Mutating a minibinder against a Frateuria membrane protein

The binder covers a helical surface on a putative membrane protein from Frateuria, where polar and charged side chains mingle with a few hydrophobic ones. Every structure and outcome here comes from computer prediction, not from experiment.

Target sequence: MNLRRATMLAGSLLLFGIGTAAMAGHDDASVMQTASNKTAFMKKAASDGKAEVKICQMALDQSDDPQLKQVAWQLMDDHTQANQQLQQIAQRENVTLPDQLMPEDQQKVQKLQGKNGKAFDKEWIHGNLVDHRKDIKLFSMAGKKLDDQPVRQFAQSTLPKLKTHLQLVEQLTQKNRGTAGR

Starting binder sequence: MTAQEAFEEAKREFKADPGSQELAYKLHDAAWDAYLEELKKHGASHESDAGKAILMKFIRELKRVVLGLD

The predicted pose of the binder on its target:
Amino acid sequence: MNLRRATMLAGSLLLFGIGTAAMAGHDDASVMQTASNKTAFMKKAASDGKAEVKICQMALDQSDDPQLKQVAWQLMDDHTQANQQLQQIAQRENVTLPDQLMPEDQQKVQKLQGKNGKAFDKEWIHGNLVDHRKDIKLFSMAGKKLDDQPVRQFAQSTLPKLKTHLQLVEQLTQKNRGTAGR
Amino acid sequence: MTAQEAFEEAKREFKADPGSQELAYKLHDAAWDAYLEELKKHGASHESDAGKAILMKFIRELKRVVLGLD
């Protein structure tokens, strides 16, 4: 008699699947997967770094805020150097870094196109806060988990710069409140 | 005045008073304008190999000036 198998199938799957596991850790699992794979990390870091340089170039053209533009210069400088370091590692290790931005990074650039002045500044600041928080998590984990020494050291050396960038962008949010306290 | 000439002037002004925030802003703006001028002169885009090399040139020069290096 096979009636016992039908009872076990109905009871356990539906109740467990609805409430708890599906909402947590989706971004964490993706970050952990990427941070544990040398090639995946290098490709993600390359796309993010190229997108950052591009949105900083856009800030120099589309923002009227001198402080934001100076922050954009610093981010552009640091990410241009990091991108060059990463390309050199990729060349030595026979990893091909794609020229095209990943879709998520293309969307970052697209959100800024056609904006200028304060509308540009608001989107640029928000996007950079989100992106640097995500990249700090990714680089922190890669700096701990990757076995490949050059890529691990790249993550470790870049992480402090990403943290400094986050602080600089956070300071722009305080300025953008319209406080007269200059 | 060309953008390159404005950049050379901004460098001189900043070197004479490197604590000035206003001169630092002016220096960074002039560097960007000079970069854009050189892109146009070469018919280069930001993403081209030539554009990337020109950008690296201006980044290195700006860093040298801001840090007081030779």

All mutations are in the binder. Each mutant is compared with its parent, the best design so far.

Which way do Gln21→Thr and Trp32→Tyr shift affinity?

Result: Downward; predicted affinity drops. In the parent, Gln21 hydrogen-bonds to target Gln70, while Trp32 lies against target Gln57, Leu60, Asp61, Trp73 and Met76 and hydrogen-bonds to Asp61. The mutant cannot be placed reliably. Tyrosine may cover that broad patch less well, but either mutation could be responsible.

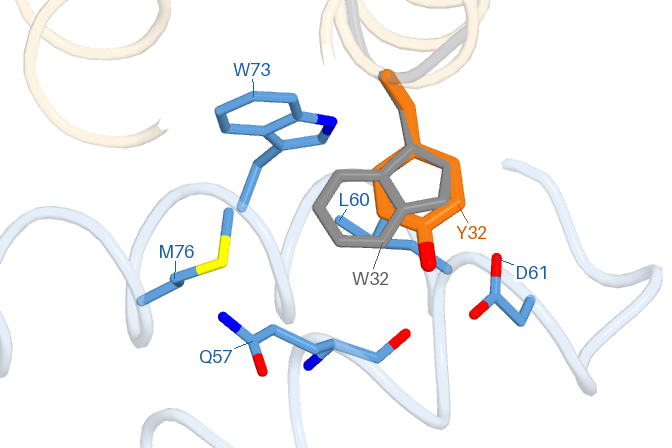
Trp32→Tyr overlaid on the parent pose near target Leu60, Asp61 and Trp73, with the old side chain gray, the new one orange and target residues blue. These views use one predicted model apiece and draw its polar contacts as dashes; some don't hold up in repeat predictions, and the text doesn't count them.

Should Tyr25→His, Asp29→Glu, Glu47→Gln and Met56→Pro go into affinity maturation?

Result: No; they are predicted to undermine binding. Originally, Tyr25 touches target Pro66, Gln67 and Gln70, Asp29 and Glu47 form salt bridges with target Lys69 and Lys54, and Met56 meets target Thr80 and Gln84. No dependable pose emerges. Proline within helix 3 and the lost charge at 47 are plausible causes.

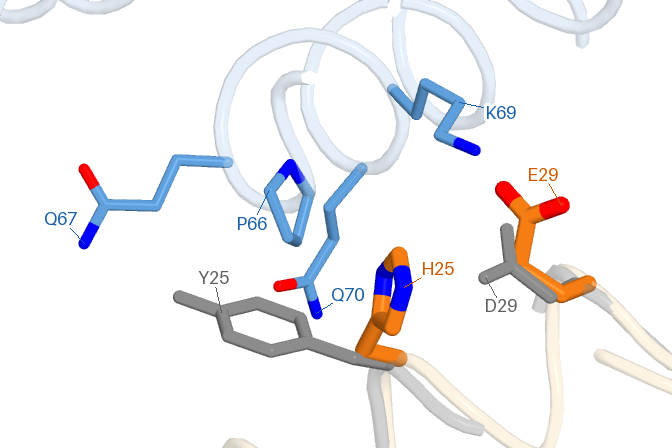
Tyr25→His and Asp29→Glu overlaid on the parent pose near target Pro66, Gln67, Lys69 and Gln70.

Verdict on His46→Ser?

Result: Detrimental to predicted binding. His46 reaches from a loop to target Gln57. Serine may be too short to do so, though the mutant's placement is uncertain.

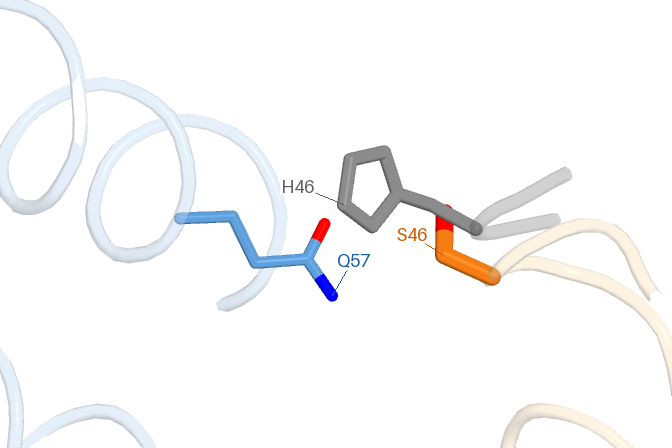
His46→Ser beside target Gln57.

Predict how His28→Gln shifts affinity.

Result: Sharply upward; predicted affinity rises greatly. This helix 2 position keeps its contact and backbone hydrogen bond with target Trp73. Glutamine also touches target Gln70 and hydrogen-bonds to the backbone of target Pro66, so its flexible amide seems to fit better than a ring. Binder Ile59 gains target Trp73 and Met76, although binder Gln21 and Tyr25 give up contacts. This mutant becomes the parent.

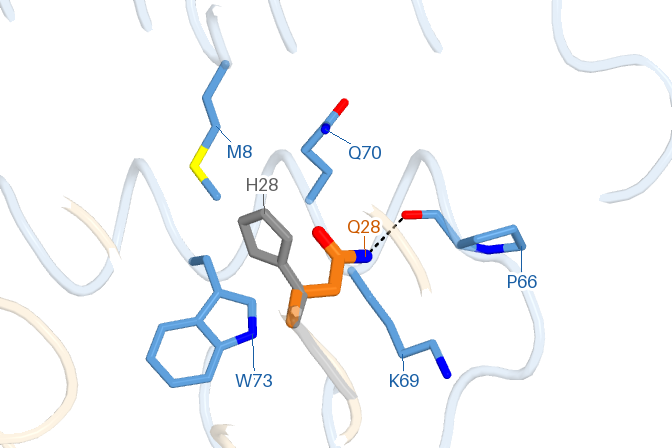
His28→Gln near target Pro66, Lys69, Gln70 and Trp73.

Do Gln28→His, Trp32→Tyr, His46→Arg and Ala50→Glu belong in affinity maturation?

Result: No; modelled binding weakens greatly. His28 loses the bond to target Pro66, and Tyr32 loses touch with target Gln57. Arg46 trades Gln57 for a salt bridge with target Asp61, while position 50 stays out of contact. Undoing the previous gain probably contributes.

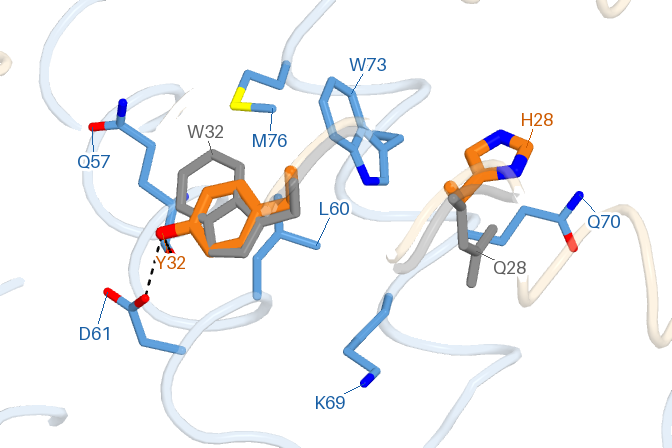
Trp32→Tyr and Gln28→His near target Gln57, Asp61, Gln70 and Trp73.

Verdict on Leu62→Phe?

Result: Strongly detrimental to predicted affinity. Both side chains rest against target Trp73 from helix 3, so the contacts do not explain the drop.

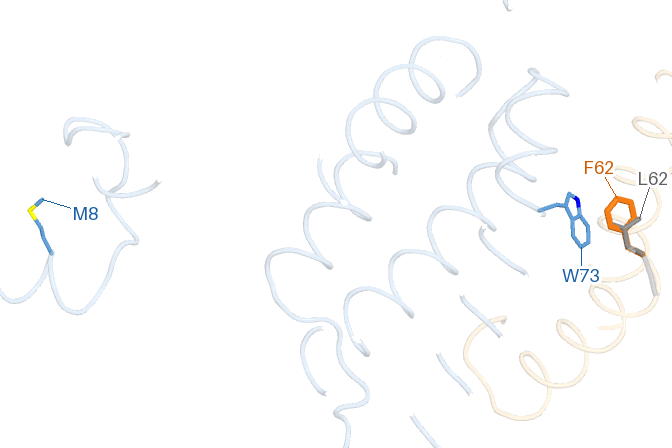
Leu62→Phe near target Met8 and Trp73.

Where do Phe14→Leu, Gln21→Arg, Asp29→Glu and Leu62→Ile take affinity?

Result: Downward; predicted affinity falls steeply. Position 14 stays off the interface, and Arg21 merely grazes target Gln67. Glu29 keeps the bridge to target Lys69, and Ile62 still meets target Trp73. However, binder Gln28 loses its bond to target Pro66 and binder Ile59 loses target Met76, suggesting a poorer overall fit.

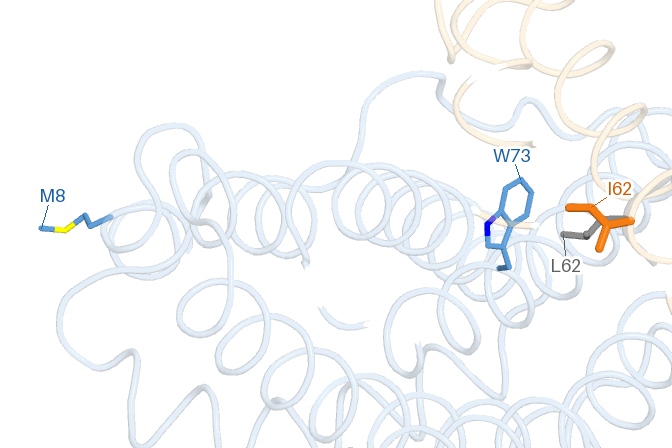
Leu62→Ile near target Met8 and Trp73.

Should Glu47→Lys and Gly68→Glu go into affinity maturation?

Result: No; they are expected to undermine binding badly. Loop residue Glu47 pairs with target Lys54, whereas Gly68 has no steady partner. The mutant finds no convincing pose. Repulsion between the two lysines is a reasonable explanation, though the glycine could matter too.

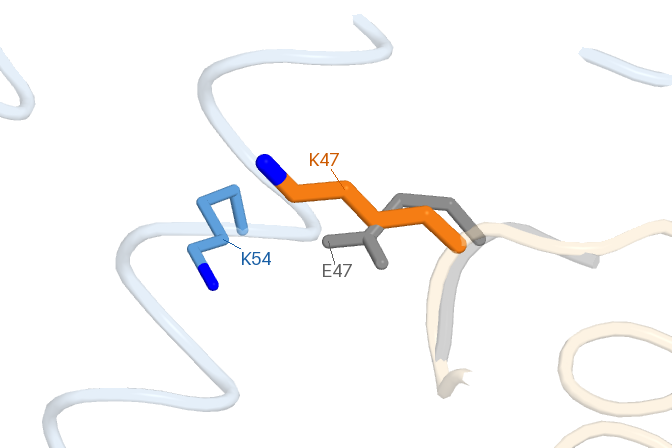
Glu47→Lys overlaid on the parent pose beside target Lys54.

Verdict on Ala31→Val and Met56→Leu?

Result: Very detrimental in the prediction. Ala31 sits against target Trp73, and Met56 spans target Thr80 and Gln84. The mutant's position is unresolved. Valine may crowd the tryptophan, or branched leucine may lack methionine's reach.

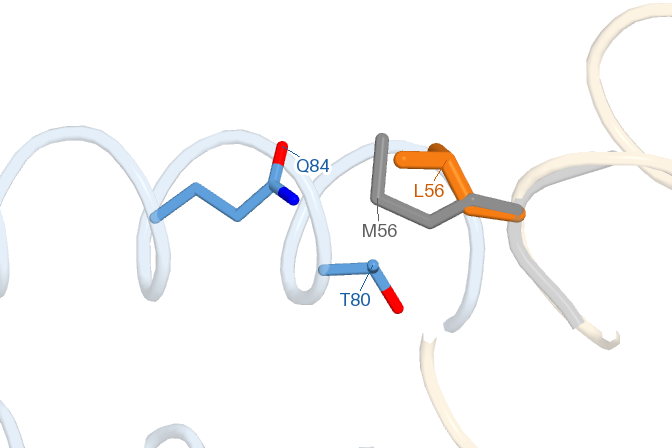
Met56→Leu overlaid on the parent pose near target Thr80 and Gln84.

In which direction does Lys63→Asn move affinity?

Result: Downward; computed affinity drops a long way. Lys63, on helix 3, forms a salt bridge with target Asp77, and the mutant has no trustworthy pose. Asparagine may simply be too short to engage this part of the target.

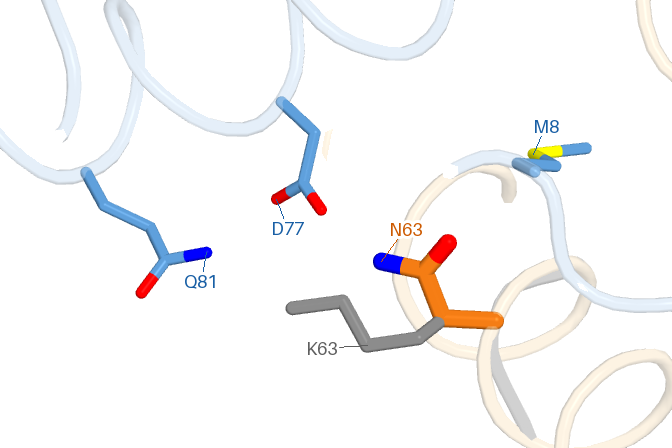
Lys63→Asn overlaid on the parent pose near target Asp77 and Gln81.

Are Tyr25→Met and Gln28→Phe candidates for affinity maturation?

Result: No; predicted binding suffers severely. Both parent residues engage target Pro66, Tyr25 by contact and Gln28 by a hydrogen bond. The mutant cannot be positioned with confidence. Phenylalanine's side chain cannot make that bond and may crowd target Gln70 and Trp73.

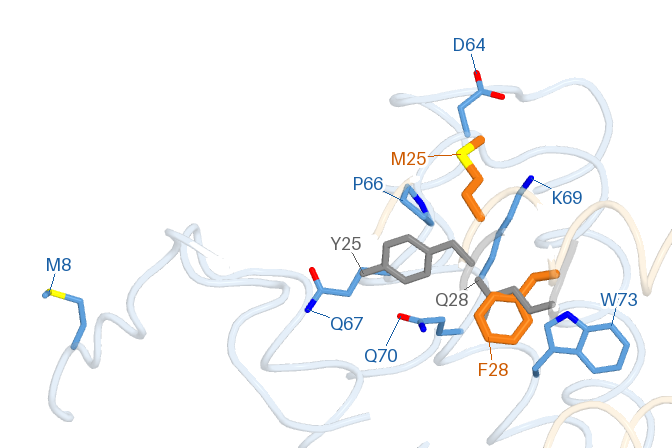
Gln28→Phe and Tyr25→Met near target Pro66, Gln70 and Trp73.

Verdict on Ala24→Phe, Lys40→Glu, His46→Arg and Leu62→Phe?

Result: Beneficial to predicted affinity. Phe24 adds contact with target Gln70, and Arg46 exchanges target Gln57 for a salt bridge with target Asp61. Phe62 stays against target Trp73, and position 40 has no partner. Binder Gln28 gains target Lys69, while binder Trp32 gains target Met76 and packs less against Asp61. Phe62 alone lowered predicted affinity, and Arg46 appeared in a losing mutant, so context evidently matters. All four carry into the new parent.

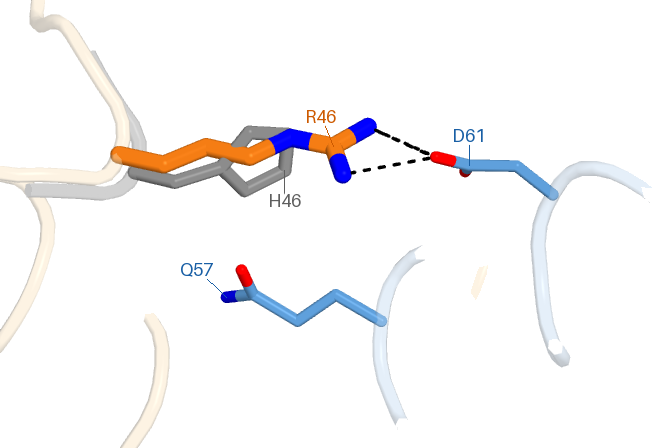
His46→Arg near target Gln57 and Asp61.

Predict the effect of Lys52→Leu and Leu67→Asn on affinity.

Result: Upward; predicted affinity rises. Neither helix 3 position had a steady contact before. Leu52 now brushes target Thr80, Asn67 remains free, and binder Lys63 adds packing to its bridge with target Asp77. These small differences do not clearly explain the gain. Both mutations join the parent.

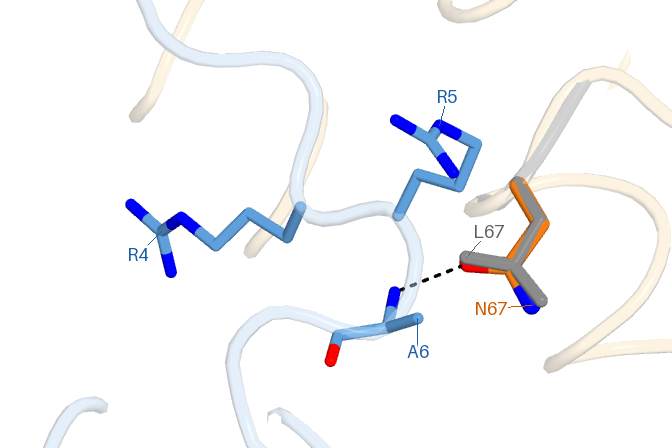
Leu67→Asn with target Arg4, Arg5 and Ala6.

Should Glu22→Gln, Tyr25→Gly, Leu36→Val and Leu55→Ile go into affinity maturation?

Result: No; modelled binding is much weaker. Gly25 loses target Pro66, and Val36 loses a faint contact with target Asp61. Ile55 keeps target Met76, and position 22 remains unpaired. The binder shifts, breaking hydrogen bonds from its Gln28 to target Pro66 and its Tyr35 to target Gln57. Glycine may both remove packing and loosen helix 2.

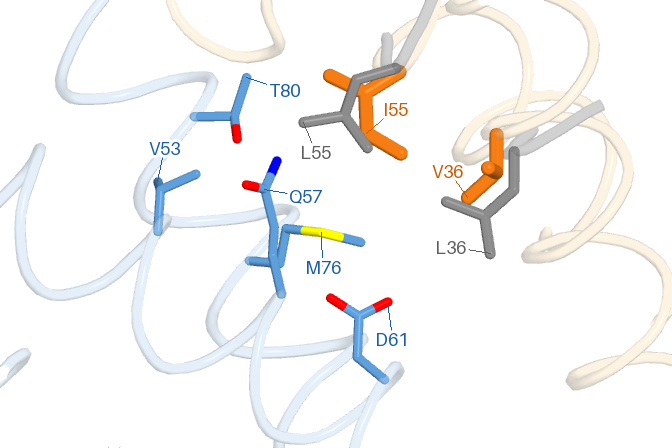
Leu55→Ile and Leu36→Val near target Gln57, Asp61, Met76 and Thr80.

Verdict on Ser20→Ile?

Result: Highly detrimental to expected affinity. Neither residue holds a target contact, so the interface offers no explanation. Serine may help cap the start of helix 2.

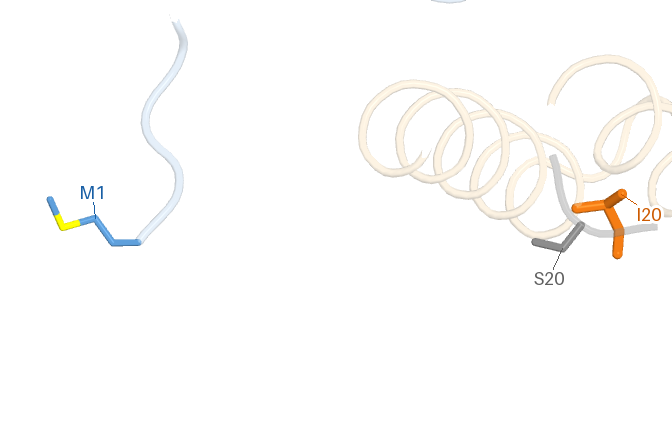
Ser20→Ile with target Met1.

Which way do Gln21→Tyr, Glu22→Asp, Arg46→Asn and Phe58→Asn push affinity?

Result: Downward; predicted affinity falls sharply. Asn46 loses the bridge to target Asp61 and only skims target Gln57. The pose moves, and previously unpaired position 21 meets target Arg182. Position 22 stays free, and 58 remains marginally against target Trp73. The lost bridge is a likely contributor.

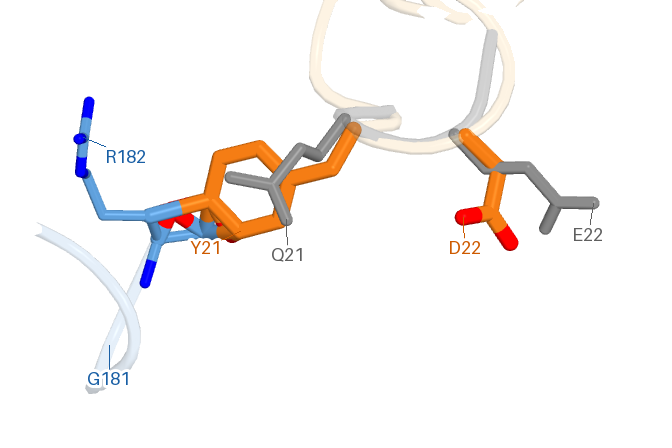
Gln21→Tyr and Glu22→Asp near target Gly181 and Arg182.

Should Gln21→Pro go into affinity maturation?

Result: Optional; predicted binding is about the same. Neither residue has a steady target partner, and proline is often tolerated at the beginning of a helix. The parent is retained.

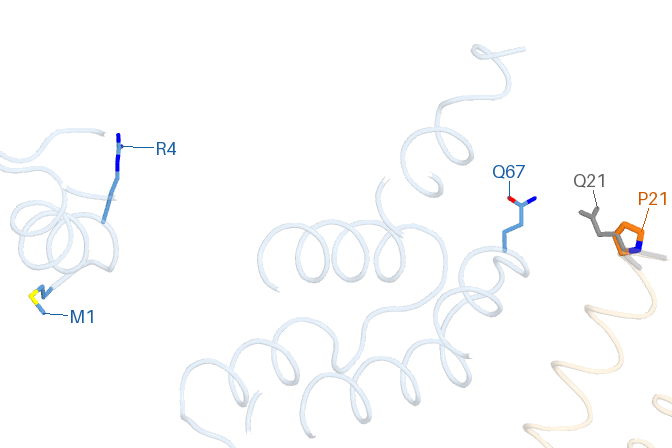
Gln21→Pro with target Met1, Arg4 and Gln67.

Verdict on Phe24→Ala, Phe58→Asn, Lys63→Met and Asn67→Leu?

Result: Neutral for predicted affinity. Ala24 gives up target Gln70, and binder Met56 loses target Thr80. Position 58 still grazes target Trp73, and 67 stays free. Met63 loses the salt bridge but remains against target Asp77. Given the earlier asparagine result, length may matter more than charge here, although the accompanying mutations could compensate. The parent is unchanged.

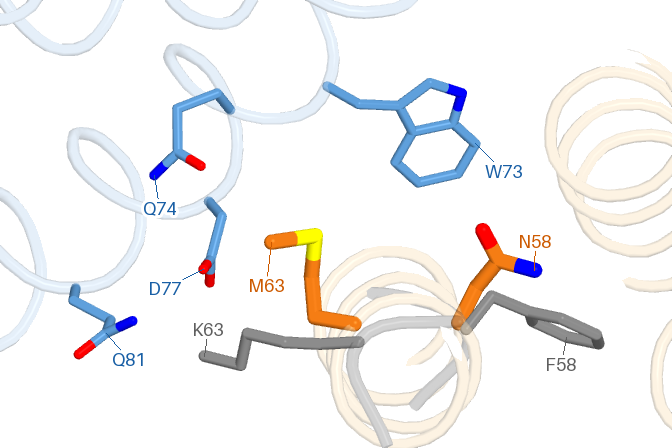
Lys63→Met and Phe58→Asn near target Trp73, Gln74, Asp77 and Gln81.

The best design carries Ala24→Phe, His28→Gln, Lys40→Glu, His46→Arg, Lys52→Leu, Leu62→Phe and Leu67→Asn. Its interface is modelled with confidence, and its predicted binding is far better than the starting design's.

Final binder sequence: MTAQEAFEEAKREFKADPGSQELFYKLQDAAWDAYLEELEKHGASRESDAGLAILMKFIREFKRVVNGLD

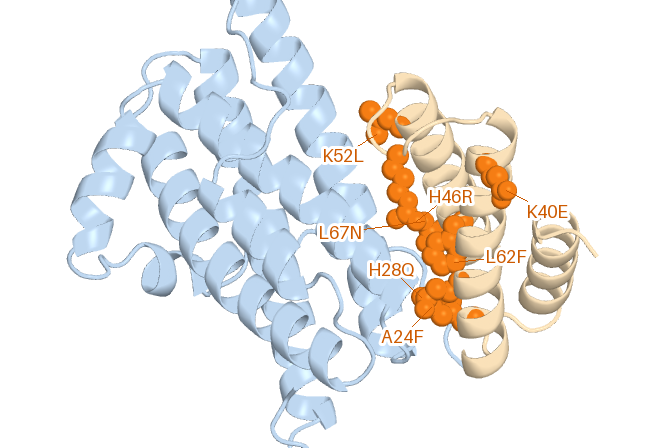
The final complex, with the target pale blue, the binder pale orange and side chains that differ from the start as orange spheres.

The predictions favor a binder that surrounds target Trp73 with Gln28, small Ala31, broad Trp32, Ile59 and a hydrophobic residue at 62, where phenylalanine succeeds only alongside other mutations. Glutamine at 28, hydrogen-bonding to the target backbone, has the clearest support. Binder Tyr25 covers target Pro66, while binder Leu55 and Met56 extend the packing to target Met76, Thr80 and Gln84.

Around this core, the favored design places acidic residues at 29 and 47 opposite target Lys69 and Lys54, arginine at 46 opposite target Asp61, and a long side chain at 63 against target Asp77. The predictions argue against short side chains at 46 or 63 and isoleucine at 20. Less certainly, since they appear only in combinations, they also disfavor rings at 28, tyrosine at 32, lysine at 47, glycine at 25 and proline at 56.